The target is 2-amino-1-hydroxyethylphosphonate dioxygenase (glycine-forming), an enzyme from Pseudomonadota. The site considered here is a largely helical surface with adjoining loops, and the binder is a helical miniprotein of 72 residues.

Target sequence: MGLRLADIEKLFRDHGHIAYSGEGVSQLEHALQSAMQGEQEGAEEPLIVAALLHDLGHLLNLQGETPTARGIDDQHQYFAIPFIRPLFGPEVIEPIRLHVDAKRALCSLEPDYYEALSEDSKRSLTLQGGIYTQAETDAFLEKPFAEEAIRLRRWDDGAKVAGLATPPLAHYLAMVERCKL

Starting binder: EEATLLEMIFRLREQLREGKEKGDFSPFFESFRPLFKAFIELAKDDGLREDFIEWFKIMVKYVIKVIKEAQQ

Folding the sequences together gives this model.
Amino acid sequence: MGLRLADIEKLFRDHGHIAYSGEGVSQLEHALQSAMQGEQEGAEEPLIVAALLHDLGHLLNLQGETPTARGIDDQHQYFAIPFIRPLFGPEVIEPIRLHVDAKRALCSLEPDYYEALSEDSKRSLTLQGGIYTQAETDAFLEKPFAEEAIRLRRWDDGAKVAGLATPPLAHYLAMVERCKL
Amino acid sequence: EEATLLEMIFRLREQLREGKEKGDFSPFFESFRPLFKAFIELAKDDGLREDFIEWFKIMVKYVIKVIKEAQQ
């Protein structure tokens, strides 16, 4: 059996205070800002939930805070997946699994995207295998939910604003509950 | 009856940290065995099997890294 909704809430309330990659926000703040951008764009609730949960692997992994600064790729996009796949359909799961691939593809697709990445995102990009080749980008774009992963990745990129007001966690946990299978 | 997966994961996390400090990872491996057995049951679903294989690869790489660091 996968995680329960109470487990997800406990992760955020008890462990969400850890730093998000030295960007001046916590993991919880980053998750809330990602979900808020999805909501502001009018995305469907499954994709907003994917945005909330996309970094859950960082809270679950055994490596502690700031693995990127310590030269570690913790592969967070995969680490949480076996624990949440029993709860959600592919509309939630696949954008999460693919959001790092989306970063690698965007660097190939858009000349200025790489330059605009934060220093931490550039460091993690290197640890994650670098910019996709054209062939890798084409293969990524053929995957189901590739567009949704790209949308989520842009929200991830923008979710680094210290002190930004967001809806509370409970607002998005209600969406999580509605999206459970 | 199900043990909370979250409690098991955080127990492993703490035991790995303690193993690094003490140079003794036996408690970590004793706790890991029942979690791994639980994952084998969950991996009977073909979709979940690939997820757990990927999770396990990540775990092994990190555990090896921590053990090597403890030997420095």
């Amino acid at each position: 059996m996968g995680l329960r909704l109470a487990d997800i809430e406990k992760l955020f309330r008890d462990h969400g205070h850890i730093a998000y990659s030295g960007e001046g926000v916590s993991q919880l703040e980053h998750a809330l800002q990602s979900a808020m951008q999805g909501e502001q764009e009018g995305a469907e609730e499954p994709l907003i939930v994917a945005a909330l949960l996309h970094d859950l692997g960082h809270l679950l992994n055994l490596q502690g805070e700031t693995p990127t600064a310590r030269g570690i790729d913790d592969q967070h996009q995969y680490f949480a997946i076996p624990f949440i796949r029993p709860l959600f359909g592919p509309e939630v799961i696949e954008p999460i699994r693919l959001h790092v691939d989306a970063k690698r593809a965007l660097c190939s697709l858009e000349p200025d995207y790489y330059e605009a990445l934060s220093e931490d995102s550039k460091r993690s990009l290197t640890l994650q295998g670098g910019i996709y080749t054209q062939a890798e980008t084409d293969a990524f774009l053929e995957k189901p939910f590739a567009e949704e992963a790209i949308r989520l990745r842009r929200w991830d990129d923008g979710a680094k604003v210290a002190g930004l007001a967001t809806p509370p966690l409970a607002h998005y946990l209600a969406m999580v509950e509605r999206c459970k299978l | 009856e199900e043990a909370t997966l979250l409690e098991m994961i955080f127990r492993l996390r703490e035991q790995l940290r303690e193993g690094k400090e003490k140079g003794d990872f036996s408690p970590f491996f004793e706790s890991f065995r029942p979690l791994f057995k639980a994952f084998i049951e969950l991996a009977k679903d073909d979709g979940l099997r690939e997820d757990f294989i990927e999770w396990f690869k990540i775990m092994v790489k990190y555990v090896i890294k921590v053990i090597k660091e403890a030997q420095q």

The binder's first helix lies against target residues including Leu11, Leu60 and Leu62, while its third runs along the stretch from Ile72 to Pro86. All structures and outcomes here come from computation, and no affinity has been measured. Each variant carries one binder substitution and is compared with the incumbent, the best design up to that point.

## Gly47→Ile

Gly47→Ile, in the binder's third helix, gives a higher predicted affinity. Glycine only grazes the target's Arg85, whereas isoleucine packs against it, and neighbouring binder residue Leu48 shifts from Arg85 to the target's Pro82. The new side chain probably exploits the nonpolar stem of the arginine. This variant becomes the incumbent.

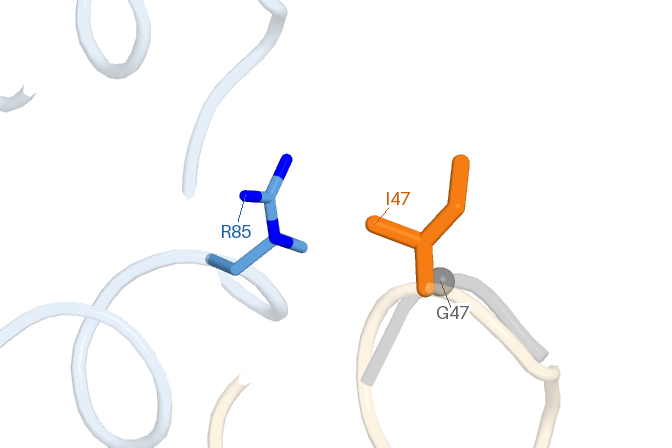
Gly47→Ile beside the target's Arg85, with the old side chain in gray, the new in orange and target residues in blue. Dashes in these pictures mark polar contacts in a single prediction; a bond that most other predictions lack is treated as absent in the text.

## Ile9→Val

Predicted affinity is lower with Ile9→Val in the first helix. Both residues touch the target's Phe83, but the binder's Leu48 loses target Pro86, and its Phe52 loses Pro82 and Phe83. Removing one carbon may loosen the packing shared between the helices, and Ile9 stays.

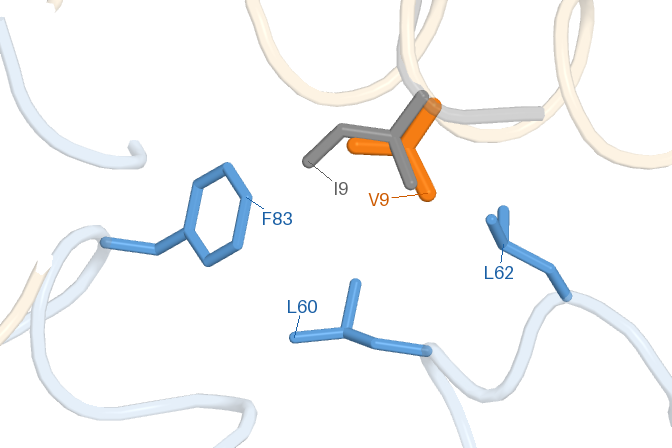
Ile9→Val with the target's Leu60, Leu62 and Phe83.

## Ile40→Leu

In the second helix, Ile40→Leu lowers predicted affinity and is discarded. Neither side chain makes a persistent contact with the target, so the interface offers no explanation.

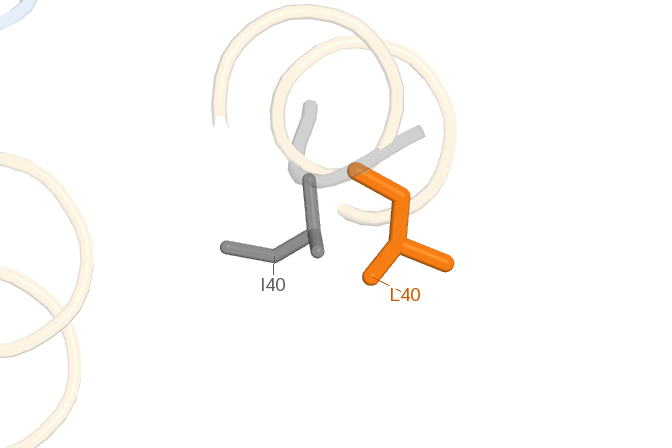
Ile40→Leu, with no target residue near enough to be drawn.

## Ile58→Leu

The third-helix substitution Ile58→Leu leaves predicted affinity far lower. Isoleucine rests on the target's Gln75, Tyr78 and Phe79, and leucine misses Tyr78. The binder's Leu48 also slips from target Pro82 back to Arg85. Since the two residues are isomers, shape appears to matter beyond hydrophobicity, and isoleucine is retained.

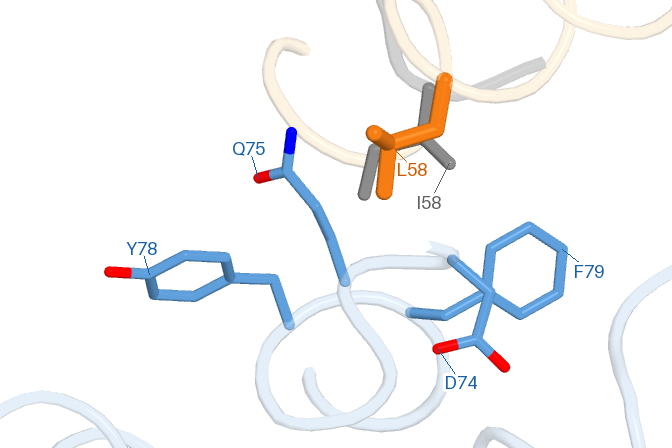
Ile58→Leu among the target's Asp74, Gln75, Tyr78 and Phe79.

## Asp51→Pro

With Asp51→Pro, predicted affinity is much lower. The aspartate lies against the target's Ile81, Pro82 and Arg85 and forms a salt bridge with the arginine. Proline removes that charge and may distort the third helix, but the variant cannot be placed reliably on the target, so the cause is uncertain. Asp51 remains.

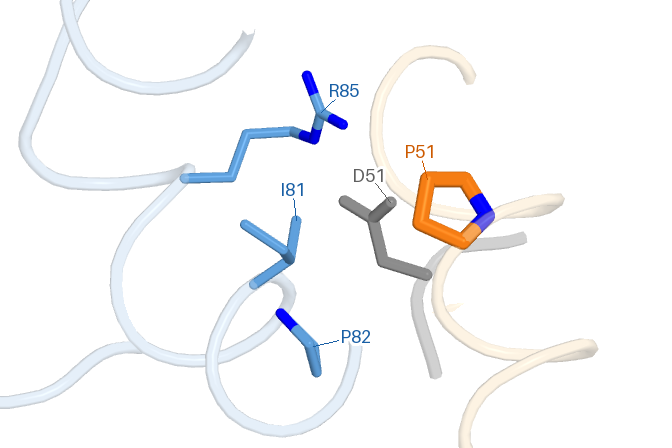
Asp51→Pro, laid onto the earlier design's pose, with the target's Ile81, Pro82 and Arg85.

## Leu16→Met

Leu16→Met, in the first helix, yields lower predicted affinity and is not kept. Either residue packs against the target's Leu62. Methionine's greater flexibility could carry a cost, although the unchanged contacts cannot settle this.

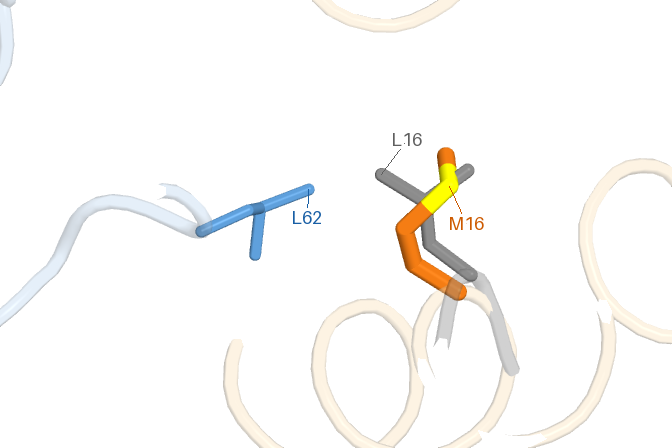
Leu16→Met next to the target's Leu62.

## Ile58→Phe

Returning to position 58, Ile58→Phe makes predicted affinity far lower. The ring keeps the target's Gln75 and Phe79 and reaches Asp74, but gives up Tyr78. Elsewhere, binder Leu48 again leaves Pro82, binder Phe52 leaves Phe83, and binder Tyr62 loses its hydrogen bond to the backbone of target Leu62. Both replacements forfeit Tyr78, suggesting that the branching of isoleucine, which stays, seats this helix best.

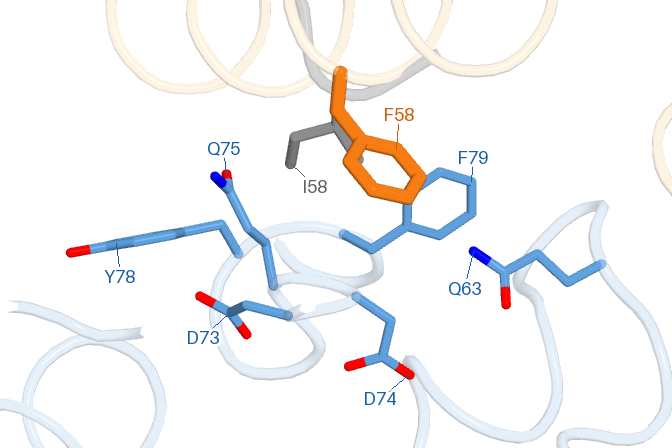
Ile58→Phe surrounded by the target's Gln63, Asp73, Asp74, Gln75, Tyr78 and Phe79.

## Tyr62→Gln

Predicted affinity is essentially unchanged by Tyr62→Gln in the third helix. Glutamine preserves the hydrogen bond to the backbone of target Leu62 but lacks the ring's packing on target Leu62 and Gln63. Other changes may cancel out: the binder's Arg13 gains a hydrogen bond to the backbone of target Asn61, for example, while its Met59 leaves target Phe79. The incumbent keeps its tyrosine.

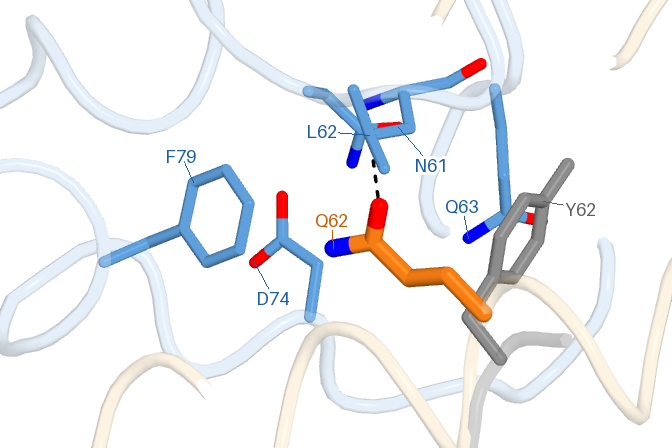
Tyr62→Gln with the target's Asn61, Leu62, Gln63, Asp74 and Phe79.

## Asp51→Tyr

Asp51→Tyr brings a large drop in predicted affinity and is set aside. As with proline, no trustworthy pose emerges. Tyrosine is well tolerated in helices, so the likelier common cause is loss of the small acidic side chain paired with the target's Arg85, though its bulk could add to the problem.

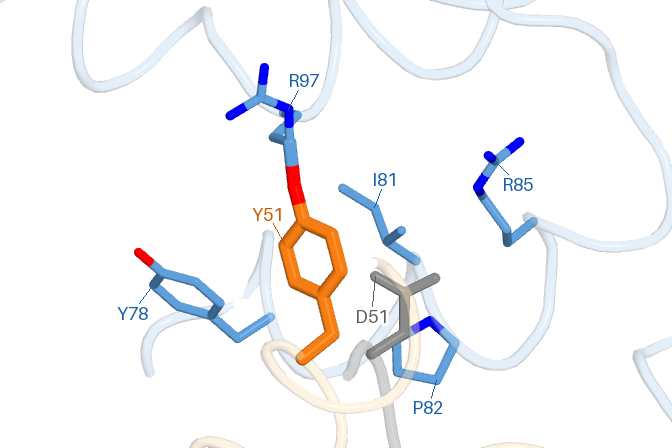
Asp51→Tyr near the target's Tyr78, Ile81, Pro82, Arg85 and Arg97.

## Arg13→Met

Predicted affinity is higher after Arg13→Met in the first helix. In the incumbent, arginine only packs on the target's Leu62, while methionine covers both Asn61 and Leu62. The binder's Phe10 also reaches that leucine as its Met59 and Tyr62 withdraw from it. An uncharged, flexible chain plausibly suits this nonpolar spot better, and Met13 is carried forward.

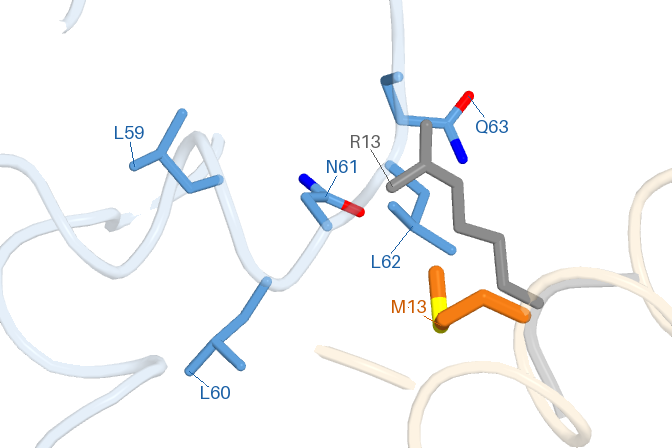
Arg13→Met against the target segment from Leu59 to Gln63.

## Phe10→Leu

One helical turn away, Phe10→Leu raises predicted affinity. Leucine retains the target's His15 and Leu62 and trades Leu11 for Leu60. Binder Met13 now reaches target Phe79, and binder Tyr62 hydrogen-bonds to target Asn61 and the backbone of Asp74. The smaller side chain may let the binder settle more snugly. Leu10 joins the incumbent.

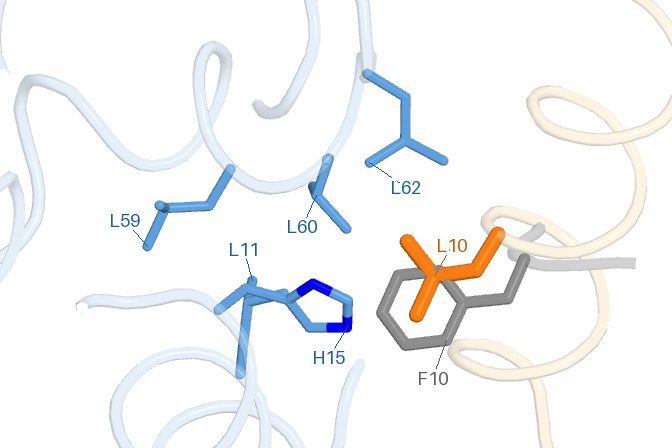
Phe10→Leu with the target's Leu11, His15, Leu59, Leu60 and Leu62.

## Met59→Asn

Met59→Asn, in the third helix, results in far lower predicted affinity. Methionine packs against the target's Phe79, whereas asparagine touches target Leu62 and hydrogen-bonds to its backbone. Binder Ile58 also loses target Tyr78, and binder Tyr62 loses Asn61. The new hydrogen bond apparently cannot repay the lost hydrophobic packing, so Met59 stays.

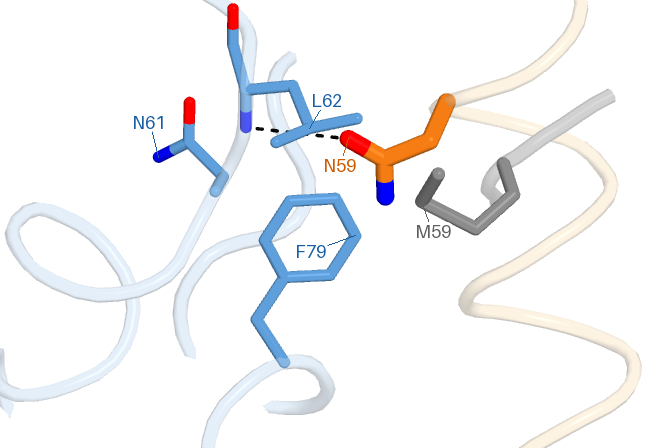
Met59→Asn between the target's Asn61, Leu62 and Phe79.

## Glu54→Leu

Higher predicted affinity follows Glu54→Leu, also in the third helix. Glutamate merely brushes the target's Gln75 and Tyr78, but leucine packs against Tyr78, and the binder's Lys65 gains contact with target Arg70. A nonpolar side chain is probably the better partner for the tyrosine ring. This variant takes over as the incumbent.

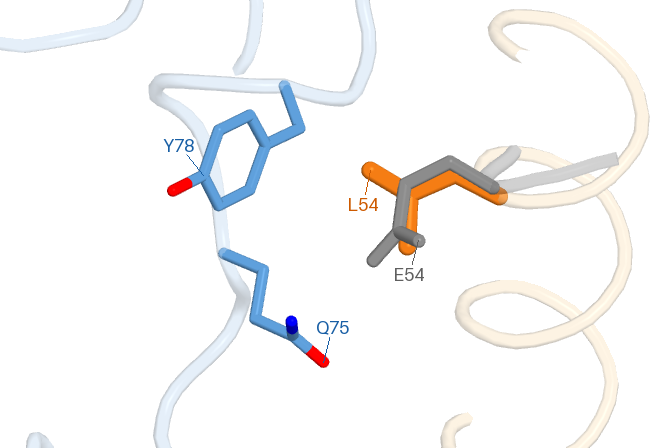
Glu54→Leu facing the target's Gln75 and Tyr78.

## Leu6→Ile

For Leu6→Ile in the first helix, predicted affinity is far lower. Isoleucine keeps the target's Asp7 and Leu11 but loses Lys10. Farther off, binder Met13, Lys61 and Lys65 lose target Phe79, Asp73 and Arg70 respectively, and binder Lys20 approaches the similarly charged Arg70. Branching close to the backbone may shift the whole binder, and leucine is retained.

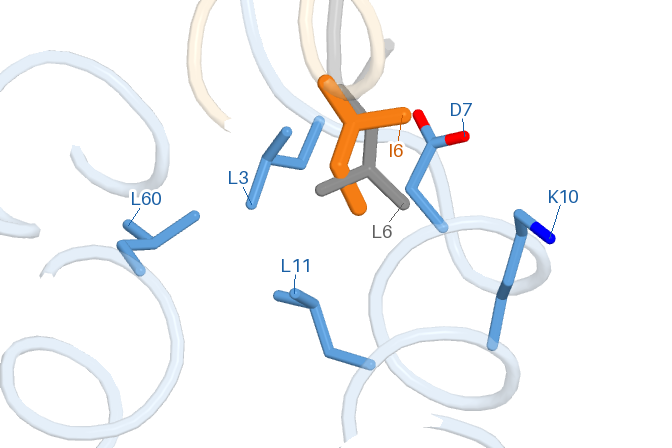
Leu6→Ile among the target's Leu3, Asp7, Lys10, Leu11 and Leu60.

## Trp55→Val

Trp55→Val, in the third helix, sharply lowers predicted affinity and is dropped. Tryptophan spans the target's Phe79, Pro82 and Phe83, and valine falls short of Phe83. Binder Met13 also loses target Asn61 and Phe79, and binder Ile58 loses Tyr78. The large ring seems to fill the centre of the interface and support its neighbours.

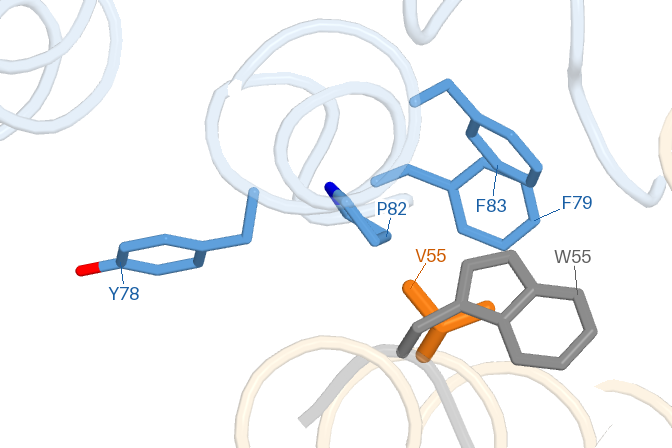
Trp55→Val against the target's Tyr78, Phe79, Pro82 and Phe83.

## Phe39→Met

Predicted affinity comes out lower for Phe39→Met in the second helix. Both residues pack on the target's Phe83, but binder Lys61 and Lys65 lose target Asp73 and Arg70, and binder Lys20 nears the positive Arg70. A rigid ring may steady the pose better than a flexible chain, and Phe39 remains.

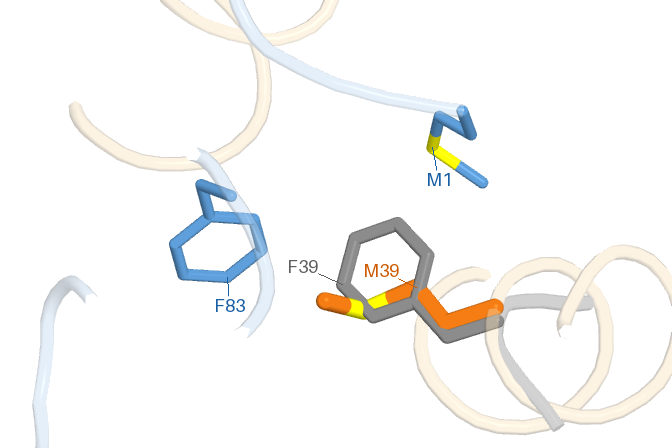
Phe39→Met with the target's Met1 and Phe83.

## The resulting design

The best design overall combines Gly47→Ile, Arg13→Met, Phe10→Leu and Glu54→Leu. Its modelled interface is confident, and its predicted affinity is far higher than that of the starting binder.

Final binder: EEATLLEMILRLMEQLREGKEKGDFSPFFESFRPLFKAFIELAKDDILREDFILWFKIMVKYVIKVIKEAQQ

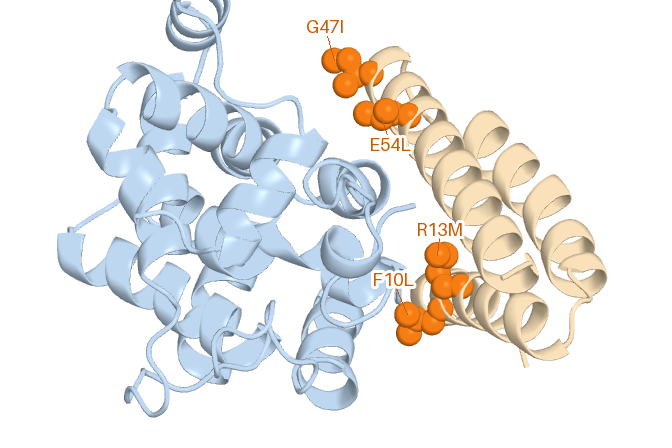
The final complex, with the target in pale blue, the binder in pale orange and the side chains that differ from the start as orange spheres.

## What the target asks of a binder

The predictions favor close nonpolar packing on the target's Tyr78, Phe79, Pro82 and Phe83. The binder supplies it through a large aromatic residue at 55, isoleucine at 58, methionine at 59 and leucine at 54, supported by Ile9 and Phe39. Around the target's Leu60 and Leu62, they favor binder Leu10, Met13 and Leu16, with Leu6 against target Asp7, Lys10 and Leu11. The target's Arg85 is best met by aspartate at binder position 51 and isoleucine at 47, while position 62 accepts tyrosine or glutamine.

The predictions argue against removing the charge at 51, shrinking 55 or making 59 short and polar. Exchanges between leucine and isoleucine also warrant caution, since they sharply lower predicted affinity at 6 and 58, and lower it even at 40, away from the interface.